The chemical problem at this site is how to cover a surface crowded with aspartates and glutamates, interrupted by a few nonpolar side chains. Burying a carboxylate costs it its water, so a binder has to supply polar partners while also fitting the greasy spots. The target is an SMI1/KNR4 family protein from Neolewinella, possibly a single domain of it, and the binder is a 76-residue minibinder. All structures and binding effects described here are computed predictions, not measurements.

Target sequence: MKFIDTEPDTSIEAIKQIETNHGIQFPSEYVRHILKYNGGSCSPDTFSFMEDGEKAESQIDYFHAVNSGDDYDLSRCIQDLNGEGRLNKYLIPIATDPLGNFVLISCRESDFGKIYFWDHENEFDNSYQPAYLSDTLNEFLNSLYS

Starting binder: MDEREFRRPLFDFRFGKEARELALEFSKFMKEFLEKLSELSGPGESPKSRRKRRRRLKRKYLRAFVEELKRREKKR

Folding the sequences together gives this model.
Amino acid sequence: MKFIDTEPDTSIEAIKQIETNHGIQFPSEYVRHILKYNGGSCSPDTFSFMEDGEKAESQIDYFHAVNSGDDYDLSRCIQDLNGEGRLNKYLIPIATDPLGNFVLISCRESDFGKIYFWDHENEFDNSYQPAYLSDTLNEFLNSLYS
Amino acid sequence: MDEREFRRPLFDFRFGKEARELALEFSKFMKEFLEKLSELSGPGESPKSRRKRRRRLKRKYLRAFVEELKRREKKR
């Protein structure tokens, strides 16, 4: 797997500040990932999910980054989505697809570390649940294809 | 252009399955094209500047493609 366009390396202290600011605890696997690859895009980048009983695909556009100071900034994205009640507080958007949807990592006790896909077109459907992708971040990344 | 518009969800725009597939195929094409173009341009630019330029170009052309798909959906 190849990562490009990463931001400058970040620190555990910067990551912990985000956790404190938003009242959440990131899975250790995600912390290790960010410390190695702060943001960026990847190759391979394509993943499958179930949509209305049928297999569908999307792709990673960019991972959110710590302290990037732009529209891919992790803390800004958490504030804009989770802080505004558009996503559950503990479902953290770790990456975007090209169409404005999100890959989420769960910080909830019940499913800590699981990966989901959130389609913005269903935001106002009260019965919508994000699509399950994998049990862990590394499993998700290893499942990506071209 | 509002730099956040492309990154944030498109609340008032819905893709059919076929339109989404076309947009994702175009996104893959643009990613590969811009990576190859960066190889040809050489290293005269800082890594940060090159990253910003590549993201800006991809966003520009993907947005234009998505706007065309939106126009075709309005005609239905």
């Amino acid at each position: 797997m190849k990562f490009i366009d990463t931001e400058p390396d970040t620190s555990i202290e910067a990551i912990k500040q985000i956790e404190t600011n938003h009242g959440i605890q990131f899975p250790s696997e995600y912390v290790r990932h960010i410390l190695k690859y702060n943001g960026g895009s990847c190759s391979p980048d394509t993943f499958s999910f179930m949509e209305d009983g049928e297999k569908a695909e999307s792709q990673i556009d960019y991972f959110h980054a710590v302290n990037s100071g732009d529209d891919y900034d992790l803390s800004r994205c958490i504030q804009d989505l989770n802080g505004e009640g558009r996503l559950n507080k503990y479902l953290i958007p770790i990456a975007t697809d090209p169409l404005g949807n999100f890959v989420l990592i769960s910080c909830r006790e019940s499913d800590f570390g699981k990966i989901y896909f959130w389609d913005h077109e269903n935001e106002f459907d009260n019965s919508y649940q994000p699509a399950y992708l994998s049990d862990t971040l590394n499993e998700f990344l290893n499942s990506l294809y071209s | 252009m509002d730099e956040r518009e492309f990154r944030r969800p498109l609340f008032d725009f819905r893709f059919g399955k076929e339109a989404r597939e076309l947009a994702l195929e175009f996104s893959k094409f643009m990613k590969e094209f811009l990576e190859k173009l960066s190889e040809l341009s050489g290293p005269g630019e800082s890594p940060k500047s090159r990253r910003k330029r590549r993201r800006r170009l991809k966003r520009k052309y993907l947005r234009a493609f998505v706007e065309e798909l939106k126009r075709r959906e309005k005609k239905r």

Every change is to the binder, and each variant is compared with the reference, meaning the best design so far.

## Variant 1: L24H and K28Q

With L24H and K28Q, the binder underperforms badly in silico. In the reference, helix 2 rests Leu24 against target Gln59, Pro98 and Leu99, while Lys28 hydrogen-bonds to target Thr46. The variant cannot be placed reliably. A polar ring on a largely nonpolar patch could be responsible, as could the lost positive charge.

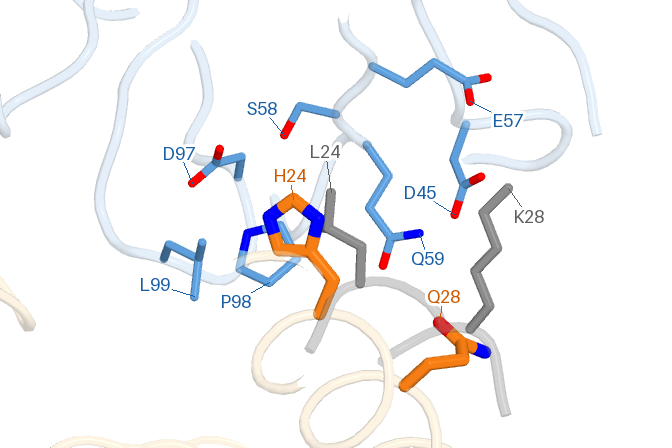
L24H and K28Q near target Asp45, Gln59, Pro98 and Leu99, with old side chains gray, new ones orange and target residues blue. Here and below, any dashes link polar atoms that lie close in one sampled model; some don't hold up in repeat predictions, and the text doesn't count them.

## Variant 2: R8A and K28R

R8A with K28R ties the reference in silico. Alanine removes a binder loop charge from beside target Arg86. Arg28 keeps the bond to target Thr46 and adds a salt bridge to Asp45, but the binder's Ser27 and Lys31 each lose a hydrogen bond, possibly offsetting those gains.

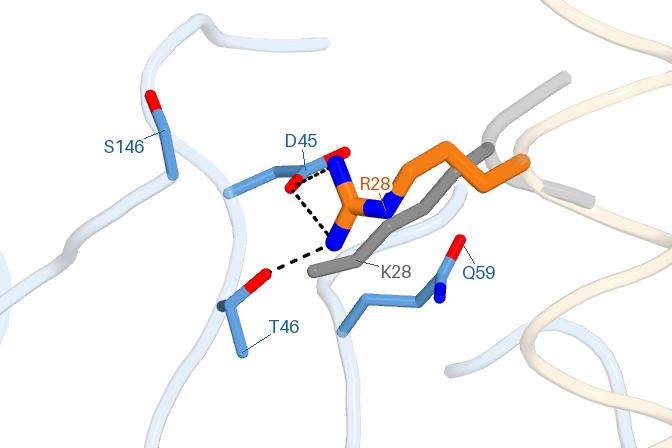
K28R with target Asp45, Thr46 and Gln59.

## Variant 3: F13L and R20I

F13L plus R20I underperforms by a wide margin in silico, and its docking is uncertain. The binder's Phe13 only grazes the target, whereas its Arg20 bridges target Glu51 and Asp119 and leans on Leu99. Isoleucine cannot form those salt bridges, making it the likelier cause.

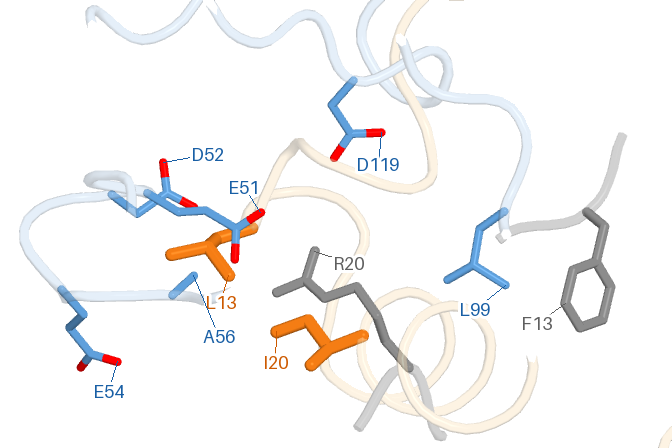
R20I and F13L overlaid on the earlier pose, with target Glu51, Leu99 and Asp119.

## Variant 4: E3D and F11L

E3D and F11L make no real difference in silico. The binder's Asp3 sits more closely against target Asp71, and Leu11 makes a backbone hydrogen bond to target His120, which Phe11 only brushes. Meanwhile, binder Leu24 loses its backbone bond to target Gln59.

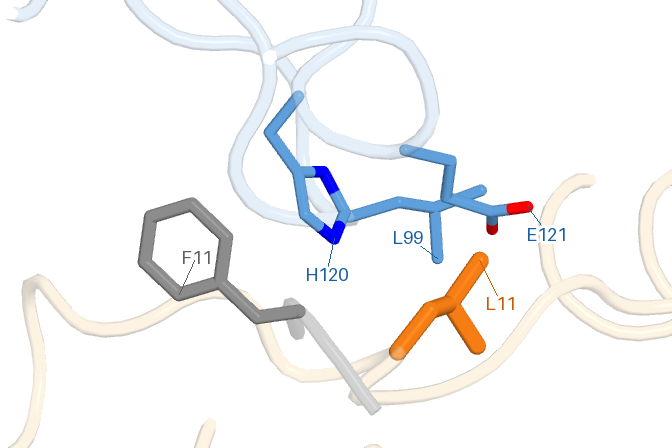
F11L with target Leu99, His120 and Glu121, the old binder overlaid on the new pose.

## Variant 5: R8E and R14K

The R8E and R14K variant matches the reference in silico. Reversing the binder's charge near target Arg86 creates no lasting contact, and Lys14 bonds to target Asn122 where arginine bonds to the Glu121 backbone. Both loop positions appear tolerant.

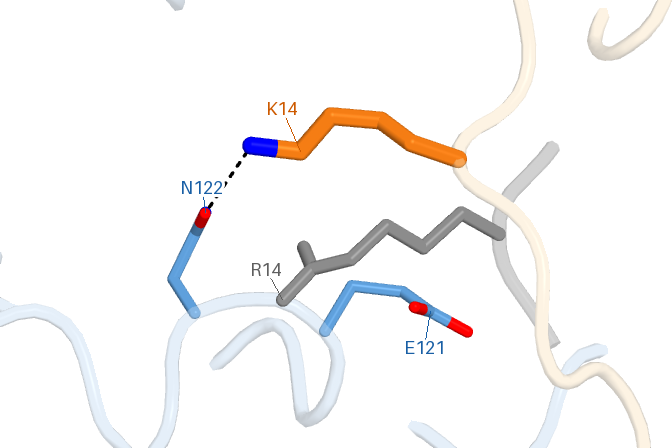
R14K with target Glu121 and Asn122.

## Variant 6: R8K and K31Q

Combining R8K and K31Q gives a design that underperforms in silico, with no dependable pose. Since binder position 8 accepts alanine and glutamate, suspicion falls on K31Q. Lys31 bonds to the backbone of target Cys42 and pairs with Asp45, and neutral glutamine cannot replace that salt bridge.

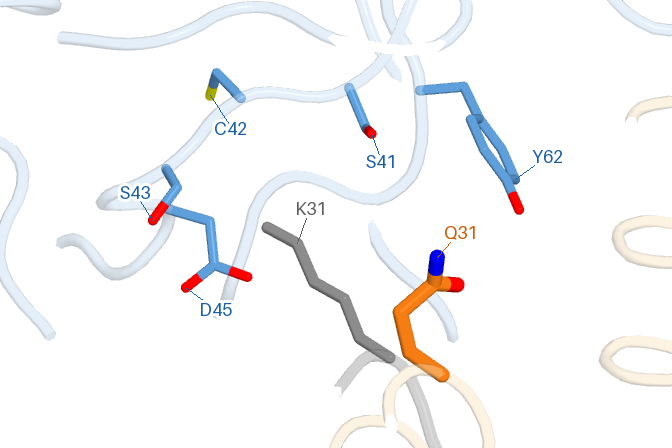
K31Q with target Ser41, Cys42 and Asp45.

## Variant 7: R7K and A23R

R7K together with A23R underperforms heavily in silico. In the reference, the binder's Arg7 bonds to the backbone of target Asp71, and its Ala23 just reaches target Leu99. The new complex is too uncertain to read, though a long, charged side chain may fit poorly beside that leucine.

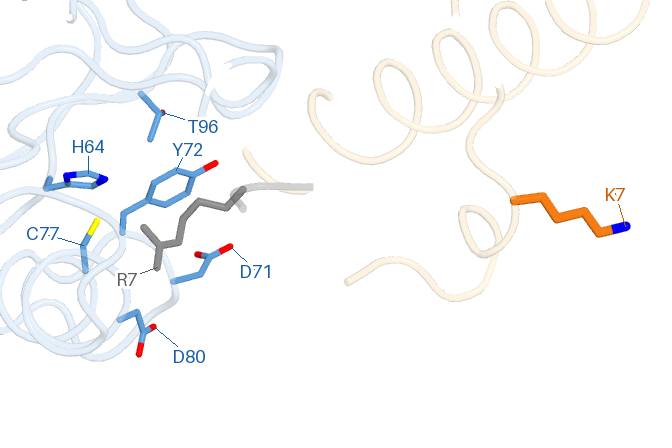
R7K overlaid on the earlier pose, with target Asp71, Tyr72, Cys77 and Asp80.

## Variant 8: R20K and A23V

With R20K and A23V, the binder outperforms the reference in silico. Lys20 still touches target Leu99 and pairs with Asp119, but exchanges Glu51 for Glu121. Val23 now makes proper contact with Leu99, and binder Lys28 gains a salt bridge to target Asp45. Slightly more nonpolar bulk, with the charge preserved, plausibly suits this face of helix 2. Both changes carry forward.

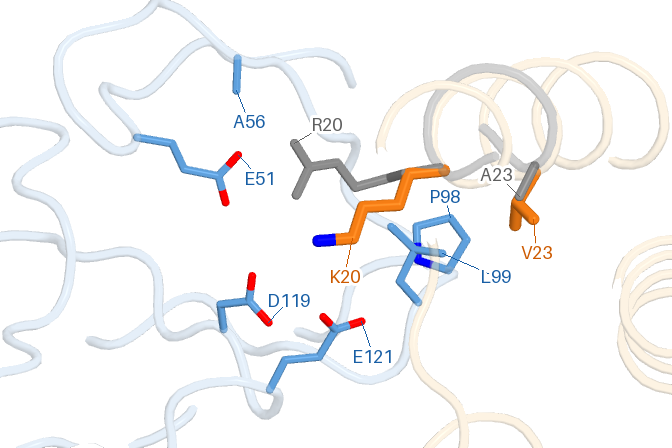
R20K and A23V with target Glu51, Leu99, Asp119 and Glu121.

## Variant 9: L10F and L24W

L10F with L24W underperforms severely in silico and yields no trustworthy pose. The binder's Leu10 lies at the edge of target Pro98 and Leu99, and its Leu24 sits directly on them. Two large rings may crowd this patch.

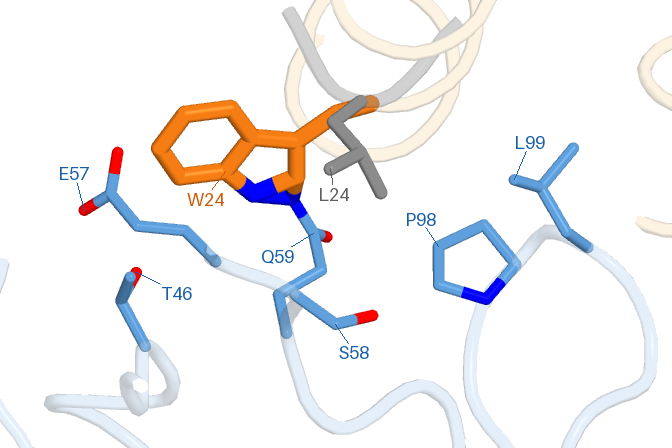
L24W with target Gln59, Pro98 and Leu99.

## Variant 10: R7K and E35D

R7K and E35D leave the design level in silico. The binder's Lys7 loses its hold on target Asp71, and the shorter Asp35 hardly reaches target Ile4. Neither contact seems essential here, which points toward A23R as the trouble in variant 7, although the reference has since changed.

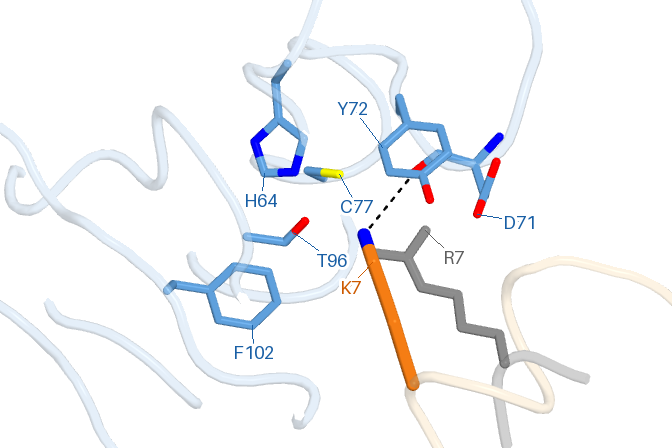
R7K with target Asp71, Tyr72 and Cys77.

## Variant 11: F13Q and R51E

The pair F13Q and R51E performs on a par with the reference in silico. Binder position 13 stays peripheral. On helix 3, Glu51 gives up arginine's bonds to target Thr6 and Glu7 and puts a like charge beside Asp5. Binder Arg55 gains a bond to the Asp5 backbone, but the contacts do not really explain this tolerance.

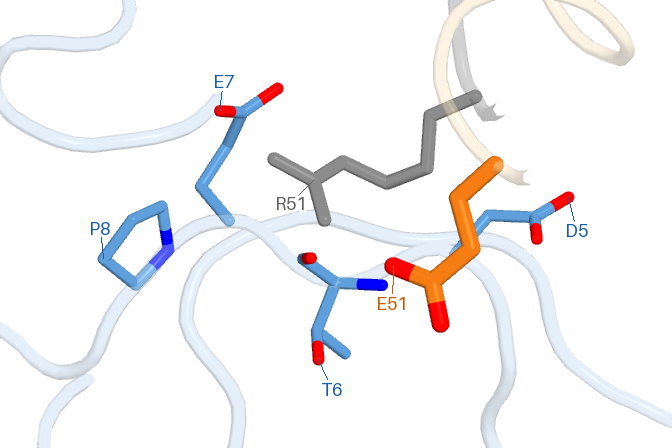
R51E with target Asp5, Thr6 and Glu7.

## Variant 12: R59P and L62N

R59P plus L62N underperforms in silico, leaving the binder's placement unclear. In the reference, binder Arg59 hydrogen-bonds to target Tyr72, and binder Leu62 skims target Pro98. Proline lacks a backbone NH and asparagine also forms helices poorly, so helix 3 itself may suffer.

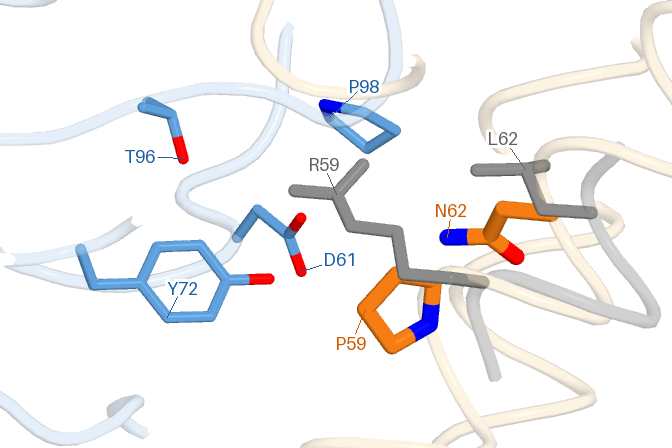
R59P and L62N with target Asp61, Tyr72 and Pro98.

## Variant 13: F15L and K52V

Making F15L and K52V produces a binder that outperforms in silico. Leu15 keeps the loop's backbone bond to target Glu121 but loses phenylalanine's contact with Leu99, which binder Phe13 takes up. Neither lysine nor valine at binder position 52 makes a persistent contact here, so the gain has no obvious explanation. This pair joins the reference.

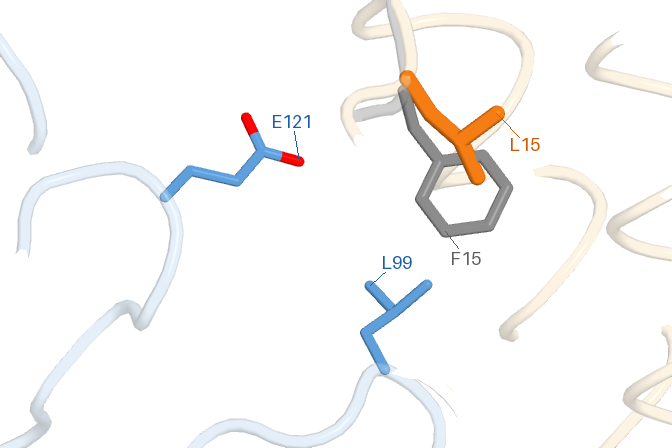
F15L with target Leu99 and Glu121.

## Variant 14: L10I and L24F

The L10I and L24F variant underperforms in silico. Binder Ile10 loses contact with target Leu99, while Phe24 reaches it and retains leucine's contacts with Ser58, Gln59 and Pro98. Every ring tried at binder position 24 accompanies a decline, suggesting a preference for leucine's shape, though none is tested alone.

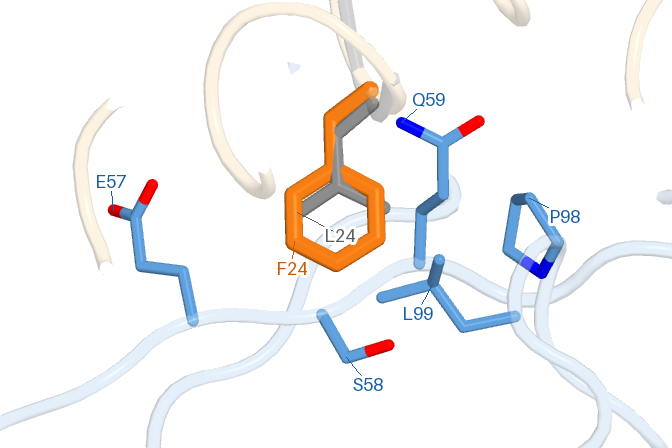
L24F with target Ser58, Gln59, Pro98 and Leu99.

## Variant 15: K31R and R51K

K31R and R51K both preserve charge, and together they underperform in silico. Binder Arg31 keeps the salt bridge to target Asp45 but trades bonds to Cys42 and Ser43 for one to the Ile60 backbone. Binder Lys51 retains the bonds to target Thr6 and Glu7. Together with K31Q, this hints that position 31 needs lysine's geometry as well as its charge.

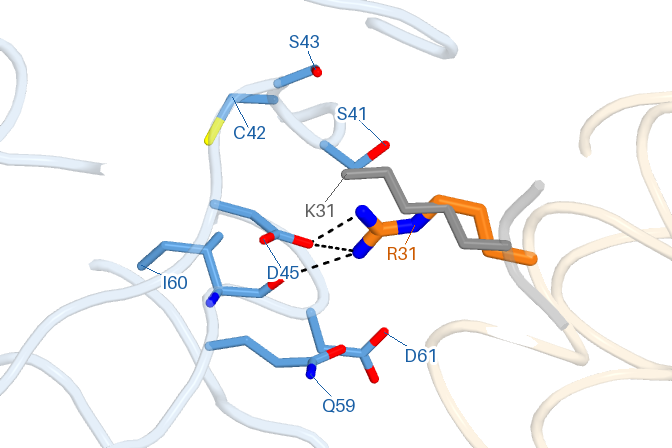
K31R with target Cys42, Ser43, Asp45 and Ile60.

## Variant 16: F13L and K58E

With F13L and K58E, performance in silico is essentially unchanged. Binder Leu13 withdraws from target Leu99, and Phe11 moves in. Binder Glu58 faces target Asp61 with a like charge, but bonds to Tyr62, while binder Lys31 picks up Asp61, perhaps compensating. The tolerance of F13L here also supports R20I as the problem in variant 3.

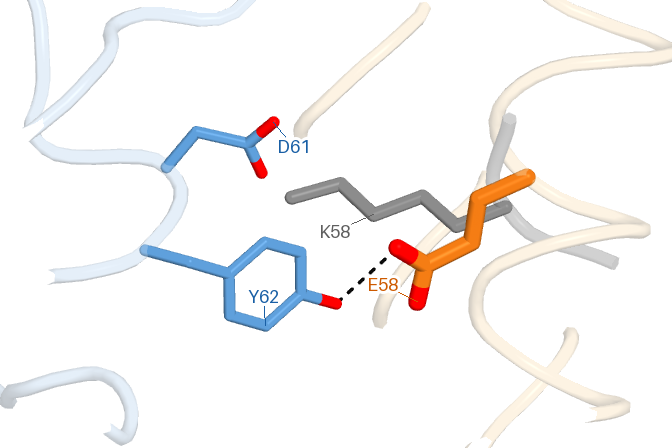
K58E with target Asp61 and Tyr62.

## Variant 17: E35R and K48H

E35R with K48H outperforms the reference in silico. Binder Arg35 forms a salt bridge to target Asp5, replacing glutamate's contact with Ile4. His48 bonds to target Glu7 and lies against Asp70, where lysine has no stable partner. Both plausibly suit this acidic edge, but the pose also shifts, bringing binder Arg7 against target Cys77 and Pro9 against His120, so the credit cannot be divided. Both changes are kept.

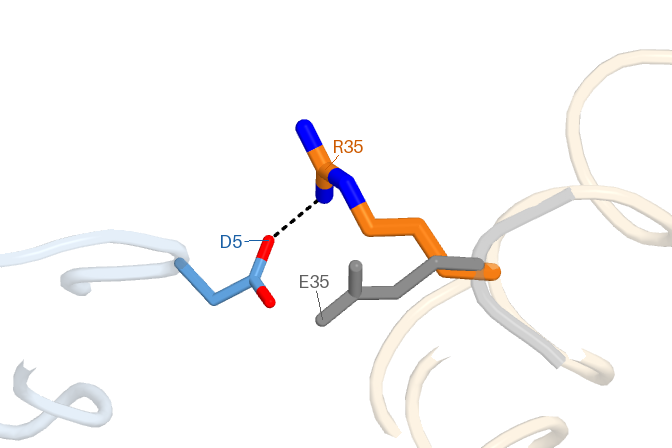
E35R with target Asp5, the old binder overlaid on the new pose.

## Variant 18: F13W and R51K

F13W plus R51K underperforms sharply in silico. Binder Trp13 reaches target Leu99, and Lys51 keeps the salt bridge to target Glu7. However, the pose moves, and binder Arg7 loses target Cys77 and Asp80 while Pro9 leaves His120. The bulky tryptophan may displace the loop, although R51K, present in two declines, cannot be cleared.

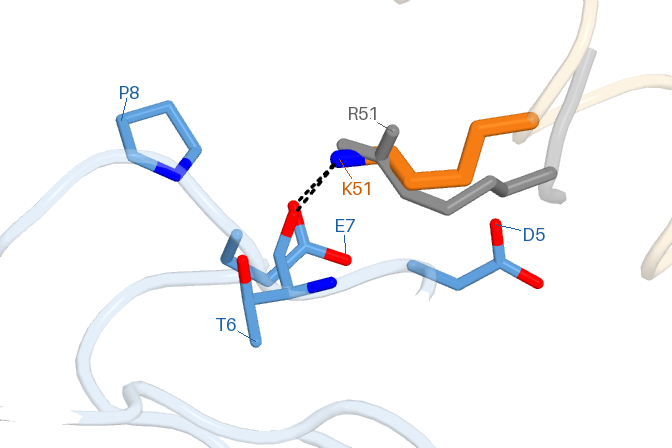
R51K with target Asp5, Thr6 and Glu7.

## Variant 19: L15V and R35F

Carrying L15V and R35F, the binder underperforms greatly in silico. Val15 loses the backbone bond to target Glu121, and binder Phe11 slips off His120 and Glu121. Phe35 swaps the salt bridge with target Asp5 for contact with Ile4. Either a disturbed loop or the missing ion pair could account for the drop.

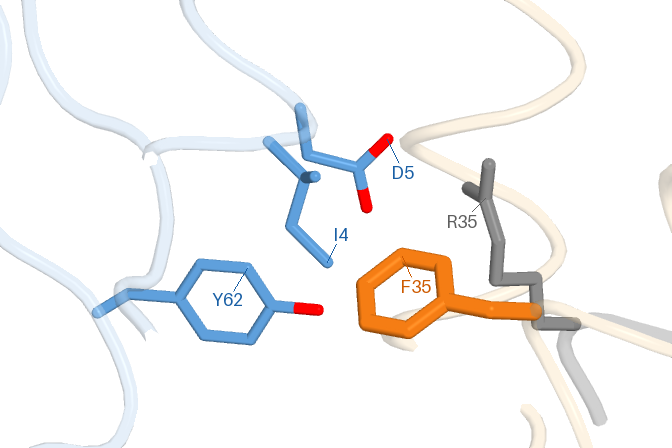
R35F with target Ile4, Asp5 and Tyr62.

## What the target wants

The best design is variant 17, which carries F15L, R20K, A23V, E35R, K48H and K52V. It far outperforms the start in silico, and its interface is predicted with confidence.

Final binder: MDEREFRRPLFDFRLGKEAKELVLEFSKFMKEFLRKLSELSGPGESPHSRRVRRRRLKRKYLRAFVEELKRREKKR

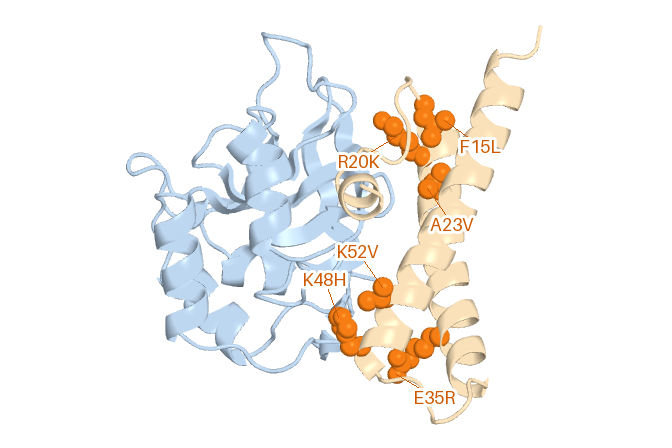
The final complex, with the target pale blue, the binder pale orange and side chains that differ from the start as orange spheres.

The predictions favor a compact nonpolar center surrounded by positive charge. The binder's Leu10, Phe11, Val23 and Leu24 cover target Pro98 and Leu99, and the backbone at Leu15 ties the loop to target Glu121. Around them, binder Lys20 pairs with target Asp119 and Glu121, Lys28 with Asp45, Lys31 with Asp61, and Arg35 with Asp5. On helix 3, His48, Arg54 and Arg55 meet target Asp5 and Glu7, while in the final pose helix 1 anchors Arg7 at target Asp80.

Individual charges are not equally important: binder positions 8, 51 and 58 each accept glutamate in an earlier reference. Because all changes come in pairs, the warnings are inferences. The predictions argue against rings at binder position 24, arginine at 23, tryptophan at 13, valine at 15 and proline in helix 3. They favor keeping lysine at 31 and positive side chains at 20, 28 and 35.